# A nanobody against a peptidase A2 domain-containing protein

The target was a peptidase A2 domain-containing protein from the Terrabacteria group.

Target sequence: MGTFYWPLEVSSPDGSRWETVSALVDTGASHTVLPASMLRRLGVVPFRTVLYRIGDGRRVEREIGETKTRVNGLQATSIVVFGDEDIPPLLGAHTLQGILLVVDPVEERLVPTDALLL

Starting nanobody, numbered sequentially along the chain: QVQLQESGGGLVQPGGSLRLSCAASGRISSKDLMSWFRQAPGKEREFVAVAPGSGGKTFYADSVQGRFTVSRDDAKNTVYLQMNSLKPEDTAVYYCAILKAPYYSPGDQYWGQGTQVTVSA

The predicted pose of the binder on its target:
């Protein structure tokens, strides 16, 4: 799986403030993961706890919230995981699907894809 | 500490060209993202282009695809935005940004002060 960094914009829930970060594109992550301190500063409120399987097979509980995200100037609401401070922000599959972007693994960039109602 | 200075803005007629430069002082790594954003009066800041670190390919917002080219000169710590076939809707303050990787810290997202581009007949 090719991974690379990409600009990710994340808003306060009311859309009035935006932060831009470098996020590691990781289609193996179900949801976008951001530092918990960043999400709390933006005013994102957790609404659920989810049990995630991580790369070494362990399971960890993490709070999730929701807020607006923008990638390549395209916006969608995303589930965001309140993550550890010492890991890179991750841009996950749910955000990419909501924005209709896919990974180009050869060029290591995010490009548009067809919207499907199949 | 990274400081950014944009230059190259100005007034230009429709169809004209400008080249923006953003010089960085301080340490920039090959993993850092160099990006351009713009903000028109009364509008939100919007993404224009990204020049990813080594190995990554440039990407452009649909509104500028085919007209703008971003490039970086790592020896000079400088990112450029070549803007061709300019239109009145390109009028905005253009900001460069350096986004540090891999880890997030509030102090590791750097923005310039902006340079005005005005496209008017």
């Amino acid at each position: 799986m090719g991974t690379f960094y990409w600009p990710l914009e994340v808003s306060s829930p009311d859309g009035s403030r935006w932060e831009t970060v470098s996020a590691l594109v990781d289609t193996g992550a179900s949801h976008t993961v951001l530092p918990a301190s960043m999400l709390r500063r933006l005013g994102v409120v957790p609404f659920r706890t989810v049990l995630y399987r991580i790369g070494d097979g362990r399971r960890v509980e993490r709070e999730i919230g929701e807020t607006k995200t923008r990638v390549n100037g395209l916006q969608a609401t995303s589930i965001v995981v309140f993550g550890d401070e010492d890991i890179p922000p991750l841009l996950g599959a749910h955000t990419l699907q909501g924005i209709l972007l896919v990974v180009d693994p050869v060029e290591e960039r995010l490009v548009p894809t067809d919207a499907l109602l199949l | 500490q990274v400081q950014l200075q944009e230059s190259g803005g100005g007034l230009v007629q429709p169809g004209g060209s400008l080249r923006l430069s953003c010089a960085a002082s301080g340490r920039i790594s090959s993993k850092d993202l160099m990006s351009w954003f713009r903000q028109a009066p009364g509008k939100e800041r919007e993404f224009v282009a990204v020049a990813p670190g080594s190995g990554g390919k440039t990407f452009y917002a649909d509104s500028v695809q085919g007209r703008f080219t971003v490039s970086r000169d790592d020896a000079k710590n400088t990112v450029y935005l070549q803007m061709n076939s300019l239109k009145p809707e390109d009028t905005a303050v253009y900001y460069c940004a350096i986004l540090k990787a891999p880890y997030y810290s509030p102090g590791d997202q750097y923005w310039g002060q902006g340079t005005q581009v005005t496209v008017s007949a």

All structures and outcomes here were computed, with each variant judged by prediction rather than by experiment.

## The CDR loops around target Tyr5 and Trp6

The first variant changed Pro52 to Val in the binder's CDR2, where the proline only grazed target Trp6. The result was a large predicted loss. No reliable binding pose emerged, and with so little contact at stake, the proline may have mattered mainly for the shape of the loop.

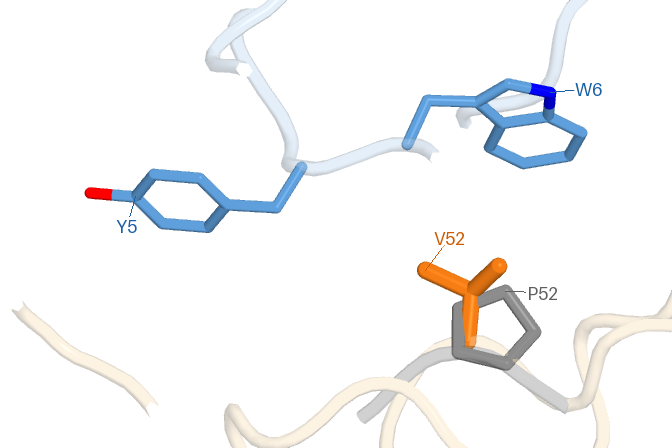
Pro52 to Val, laid onto the parent's pose, with the old side chain gray, the new one orange, and target Tyr5 and Trp6 blue. The close-ups each come from a single predicted structure, whose polar contacts are dashed; some don't hold up in repeat predictions, and the text doesn't count them.

In CDR3, Ala101 to Phe replaced a methyl group that rested against target Tyr5. This mutation was expected to hurt badly. The binder could not be placed with confidence, perhaps because a ring did not fit where the methyl had been.

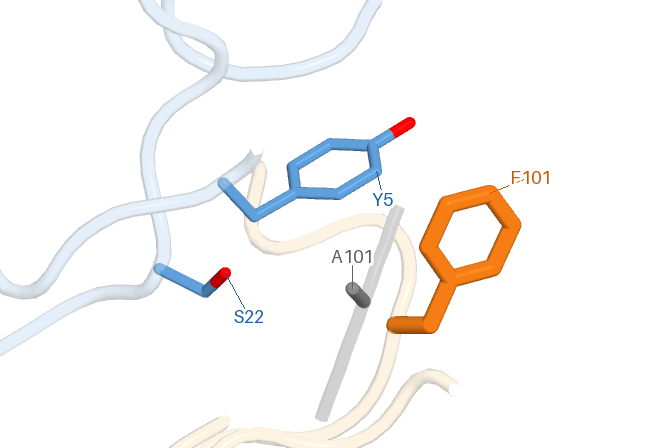
Ala101 to Phe, overlaid on the parent's pose beside target Tyr5 and Ser22.

Pro52 to Met was paired with Gly56 to His in CDR2, where the original residues brushed target Trp6 and Glu107, respectively. Together they brought a large predicted loss. The pose was uncertain, and either mutation could have disturbed the loop, since proline and glycine both have unusual backbone preferences.

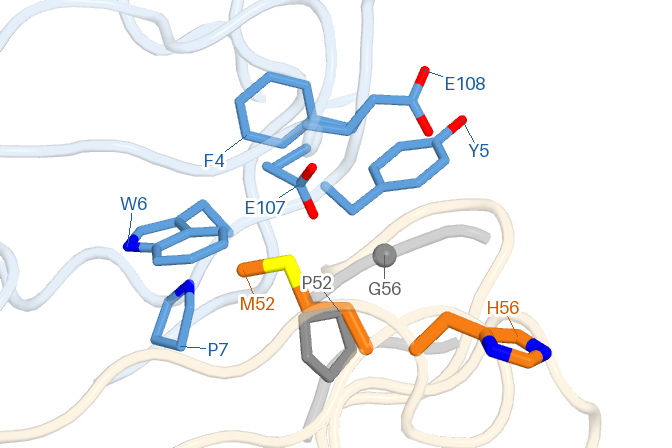
Pro52 to Met and Gly56 to His on the parent's pose, with target residues including Trp6, Glu107 and Glu108.

Another variant combined Ser35 to Asp in CDR1 with Val50 to Ile in CDR2. The serine just reached target Pro7, while the valine sat against target Trp6 and Pro7. The predicted loss was severe. No dependable complex was modelled; a buried charge or extra bulk on this nonpolar patch could each have been responsible.

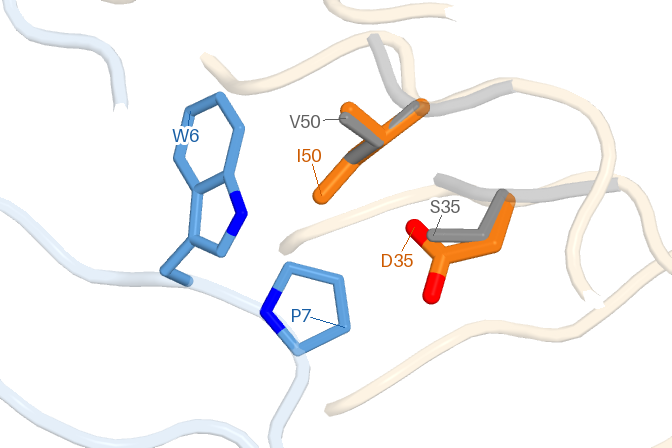
Ser35 to Asp and Val50 to Ile, superposed on the parent's pose near target Trp6 and Pro7.

Phe59 to Ser removed a CDR2 ring that lay against target Trp6, Asn72, Val111 and Pro112. It gave a large predicted gain, and this variant became the parent sequence. Ser59 still touched target Trp6 and now hydrogen-bonded to Asn72, while binder Lys57 gained packing against target Arg109. A small polar residue probably suited the asparagine and let CDR2 settle more comfortably.

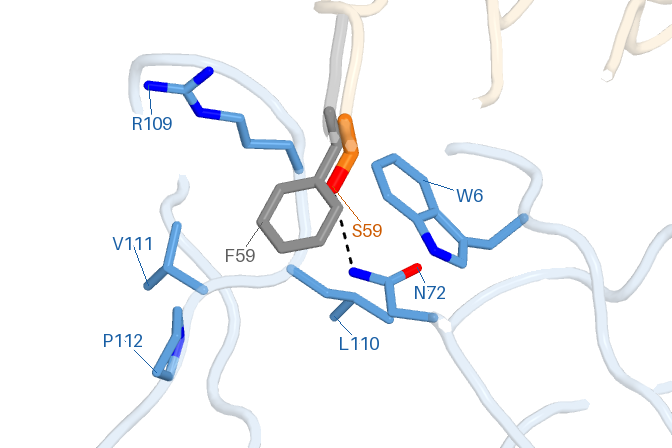
Phe59 to Ser among target Trp6, Asn72, Arg109, Val111 and Pro112.

On that parent, Ala101 to Tyr again altered the binder's small contact with target Tyr5. A large predicted loss followed. The tyrosine found no stable partner, and binder Lys57 lost its packing against target Arg109. Taken with the phenylalanine result, this suggested that position 101 had little room for an aromatic ring.

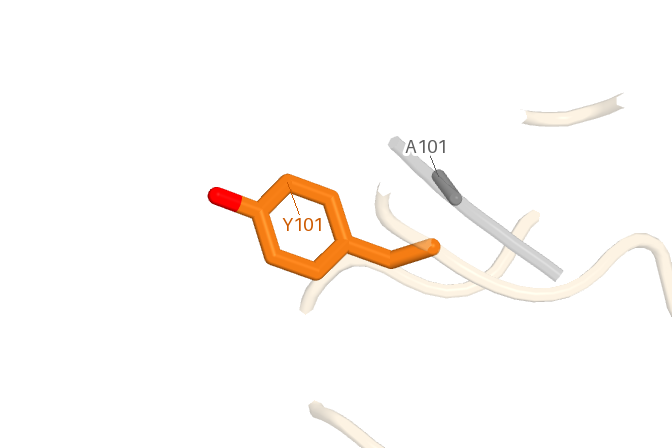
Ala101 to Tyr, with the parent binder laid onto the variant's pose.

Further along CDR3, Pro106 to Ala changed a residue in marginal contact with target Arg41. It was expected to hurt greatly. The model gave no trustworthy pose, which that faint contact did not explain; the proline may have been bracing the loop.

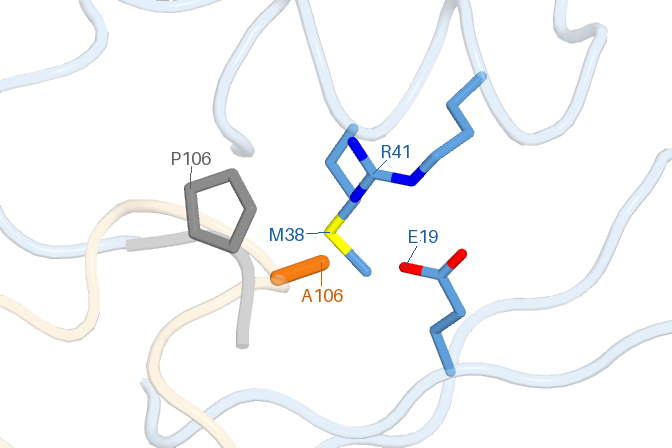
Pro106 to Ala near target Glu19, Met38 and Arg41.

## CDR2 beside target Asn72 and Glu107

Ser59 to Thr came together with Leu99 to Gly. The serine touched target Trp6 and hydrogen-bonded to Asn72, and the CDR3 leucine lay across target Pro7, Thr20, Val21 and Ser22. The pair produced a large predicted loss, with no settled pose. Removing the leucine side chain seemed the likelier cause, although this variant could not separate the two mutations.

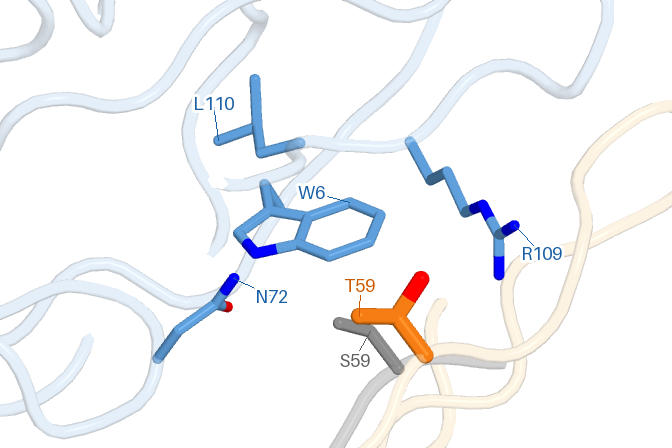
Ser59 to Thr beside target Trp6, Asn72, Arg109 and Leu110.

Ser59 to Leu, made alone, put a hydrophobic group in place of the hydroxyl that bonded to target Asn72. The prediction was a heavy loss. The complex became uncertain, plausibly because leucine added branched bulk with nothing polar to offer. Size alone was an incomplete explanation, since the starting design had accommodated phenylalanine.

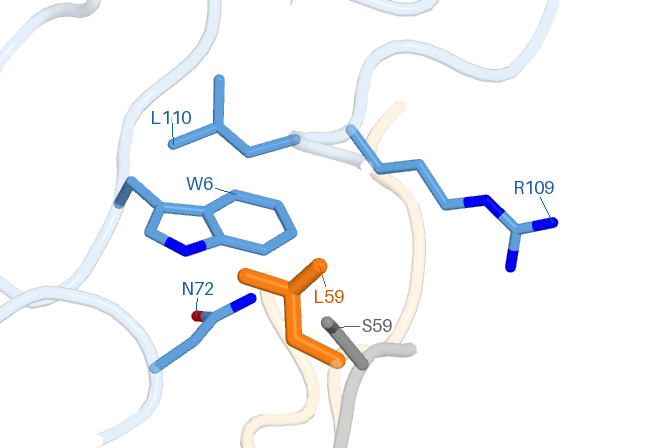
Ser59 to Leu, placed on the parent's pose near target Trp6 and Asn72.

Next were Lys57 to Arg in CDR2 and Gln109 to Thr in CDR3. The lysine packed against target Glu107 and Arg109 and formed a salt bridge with Glu107, while the glutamine leaned on target Val21. The combination was expected to hurt. Arg57 touched target Glu107 and Glu108, with the salt bridge moving to Glu108, and binder Thr109 hydrogen-bonded to the backbone of target Thr20. The rearranged charge pair may have been less favorable, but neither mutation was tested alone.

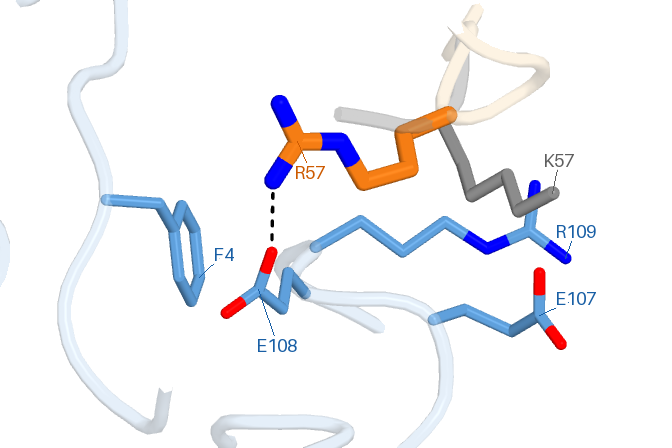
Lys57 to Arg with target Phe4, Glu107, Glu108 and Arg109.

Gly55 to Lys added a positive charge where CDR2 skimmed target Glu107 and Glu108. The prediction was essentially unchanged, and the parent sequence was retained. The lysine made no lasting contact and probably stayed in solvent despite the nearby acidic groups.

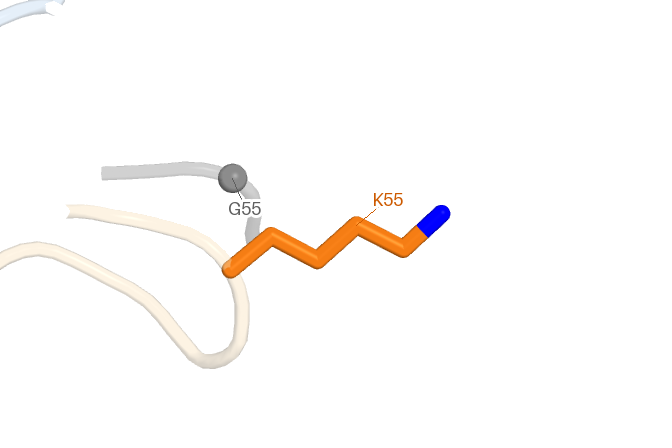
Gly55 to Lys in the binder's CDR2.

## CDR3 along the target strand from Thr20 to Ser22

Leu99 to Val shortened the binder side chain that spanned target Pro7, Thr20, Val21 and Ser22. This was a large predicted loss. Valine kept the contacts from Thr20 to Ser22 but no longer reached Pro7, and binder Ala101 came away from target Tyr5. Binder Gln109 gained packing on target Thr20 and a hydrogen bond to its backbone, which apparently could not make up for leucine's reach.

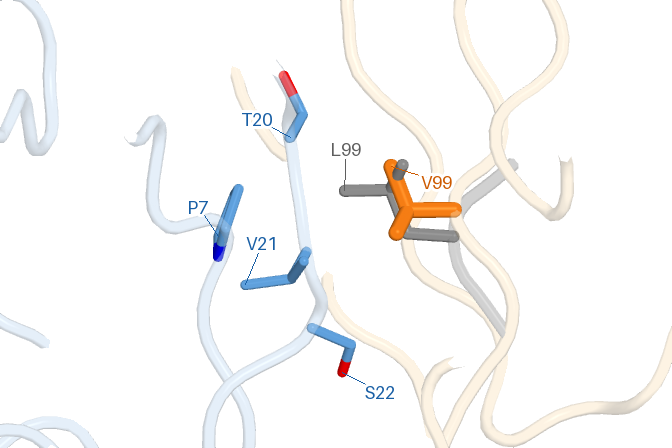
Leu99 to Val against target Pro7, Thr20, Val21 and Ser22.

Tyr104 to Lys replaced a CDR3 residue that hydrogen-bonded to target Glu19 and Arg41 and nestled against Val21, Pro35, Met38 and Pro89. The mutation was expected to help and was carried into the parent sequence. Lys104 itself only brushed target Glu85, but its neighbors rearranged. Binder Tyr103 left target Asp86, Ile87 and Pro88 for Val21, and both it and binder Lys100 gained backbone hydrogen bonds to target Ser22. The benefit probably came from the loop lying differently along the strand once the ring at 104 was gone.

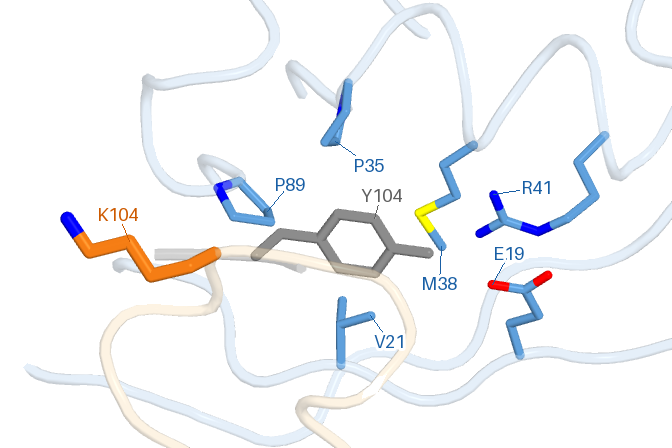
Tyr104 to Lys with target Glu19, Val21, Pro35, Met38, Arg41 and Pro89.

## The surface around target Trp6 and Pro7

In the new parent, binder Pro52 rested against target Trp6, and the next variant changed Pro52 to Ile. The predicted loss was large. As in the valine and methionine variants, no convincing pose was found, which supported the idea that a hydrophobic side chain could not stand in for proline's backbone constraint.

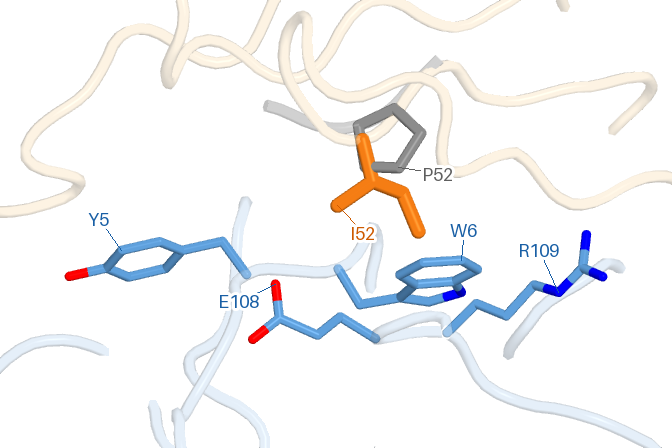
Pro52 to Ile on the parent's pose, near target Tyr5, Trp6, Glu108 and Arg109.

Ser59 to Ile revisited the binder's contact with target Trp6 and its hydrogen bond to Asn72. It was expected to hurt severely. The binder's placement became unreliable, as it had with leucine, again suggesting that branched, purely nonpolar groups fitted this site poorly.

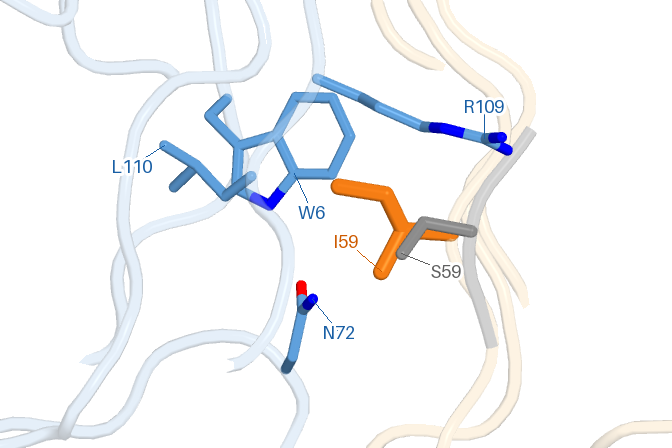
Ser59 to Ile, overlaid on the parent's pose beside target Trp6 and Asn72.

Leu99 to Phe enlarged the CDR3 residue that by now packed against target Pro7 and Thr20. The outcome was a steep predicted loss. Phenylalanine touched the same partners, so the contacts did not explain it, though the rigid ring may have fitted less closely.

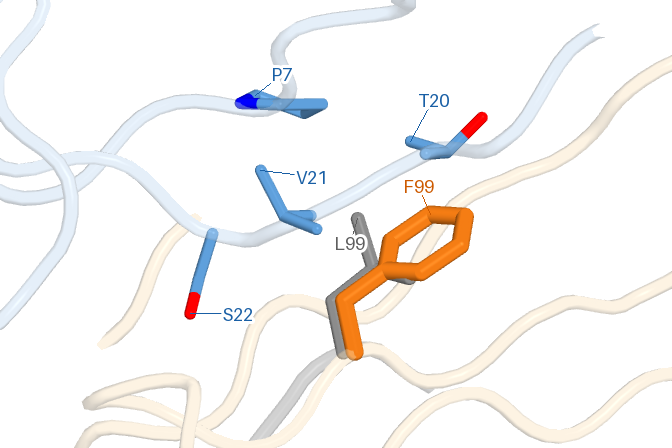
Leu99 to Phe beside target Pro7, Thr20, Val21 and Ser22.

Gly56 to Leu and Ser59 to Lys were made together in CDR2. The glycine lay at the fringe of target Glu107 and Glu108, and the serine engaged target Trp6 and Asn72. A large predicted loss resulted, without a credible pose. Lost backbone freedom at 56 or a long charged side chain at 59 could have accounted for it.

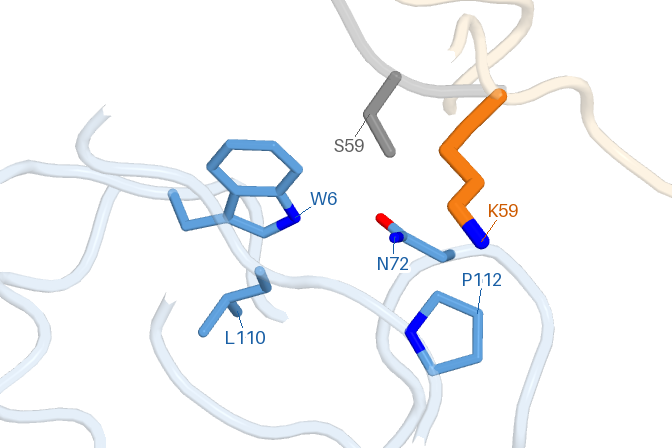
Ser59 to Lys with target Trp6, Asn72, Leu110 and Pro112.

Ser59 to Thr was then combined with Gln109 to Thr. The serine still touched target Trp6 and bonded to Asn72, while the glutamine in this parent hydrogen-bonded to the backbone of target Thr20. The pair gave a predicted gain, and both mutations were kept. Thr59 stayed against target Trp6 without the bond to Asn72, and Thr109 preserved the bond to target Thr20. These contacts did not explain the gain, and neither mutation could be credited alone. The result did suggest that the Asn72 bond was dispensable, and that Leu99 to Gly and Lys57 to Arg had driven the earlier losses involving these threonines, although the parent had since changed.

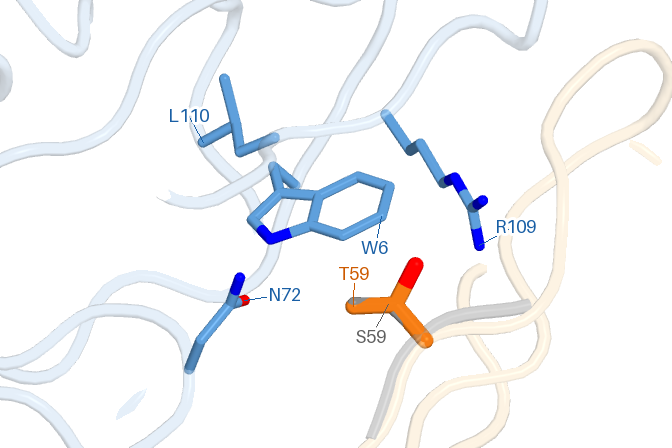
Ser59 to Thr near target Trp6, Asn72, Arg109 and Leu110.

## The interface as a whole

That last variant was the best overall. It differed from the start by Phe59 to Thr, Tyr104 to Lys and Gln109 to Thr, and showed a large predicted gain with a confidently modelled interface.

Final nanobody: QVQLQESGGGLVQPGGSLRLSCAASGRISSKDLMSWFRQAPGKEREFVAVAPGSGGKTTYADSVQGRFTVSRDDAKNTVYLQMNSLKPEDTAVYYCAILKAPYKSPGDTYWGQGTQVTVSA

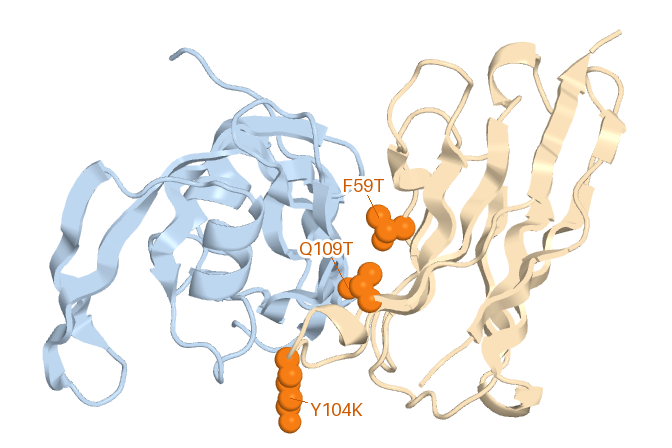
The final complex, with the target pale blue, the binder pale orange and the side chains that differ from the start as orange spheres.

The predictions favored a binder that covered target Tyr5, Trp6 and Pro7 with closely fitted nonpolar side chains, supplied here by Leu33, Val50, Pro52, Leu99, Ala101 and Pro102. Leucine at 99 was preferred to both a smaller and a larger residue, and alanine at 101 to aromatic rings. Binder position 59 did best with a small hydroxyl-bearing side chain, serine or threonine.

Around that core, the favored polar contacts relied heavily on backbone hydrogen bonds. Binder Lys57 and Thr58 bonded to target Glu107 and Arg109, binder Lys100 and Tyr103 to target Ser22, and binder Thr109 to target Thr20. Lysine was preferred to tyrosine at 104, apparently for its effect on the rest of CDR3. In the framework, which was never varied, Phe37 met target Glu9, Phe47 covered target Asn72 and Gly73, and Glu44 formed a salt bridge with target Arg70.

The predictions argued against replacing binder Pro52 or Pro106, resizing Leu99, putting a ring at 101, or placing a bulky hydrophobic residue at 59. Mutations at binder positions 35, 50, 56 and 57 appeared only in losing pairs, so the case against them was less certain.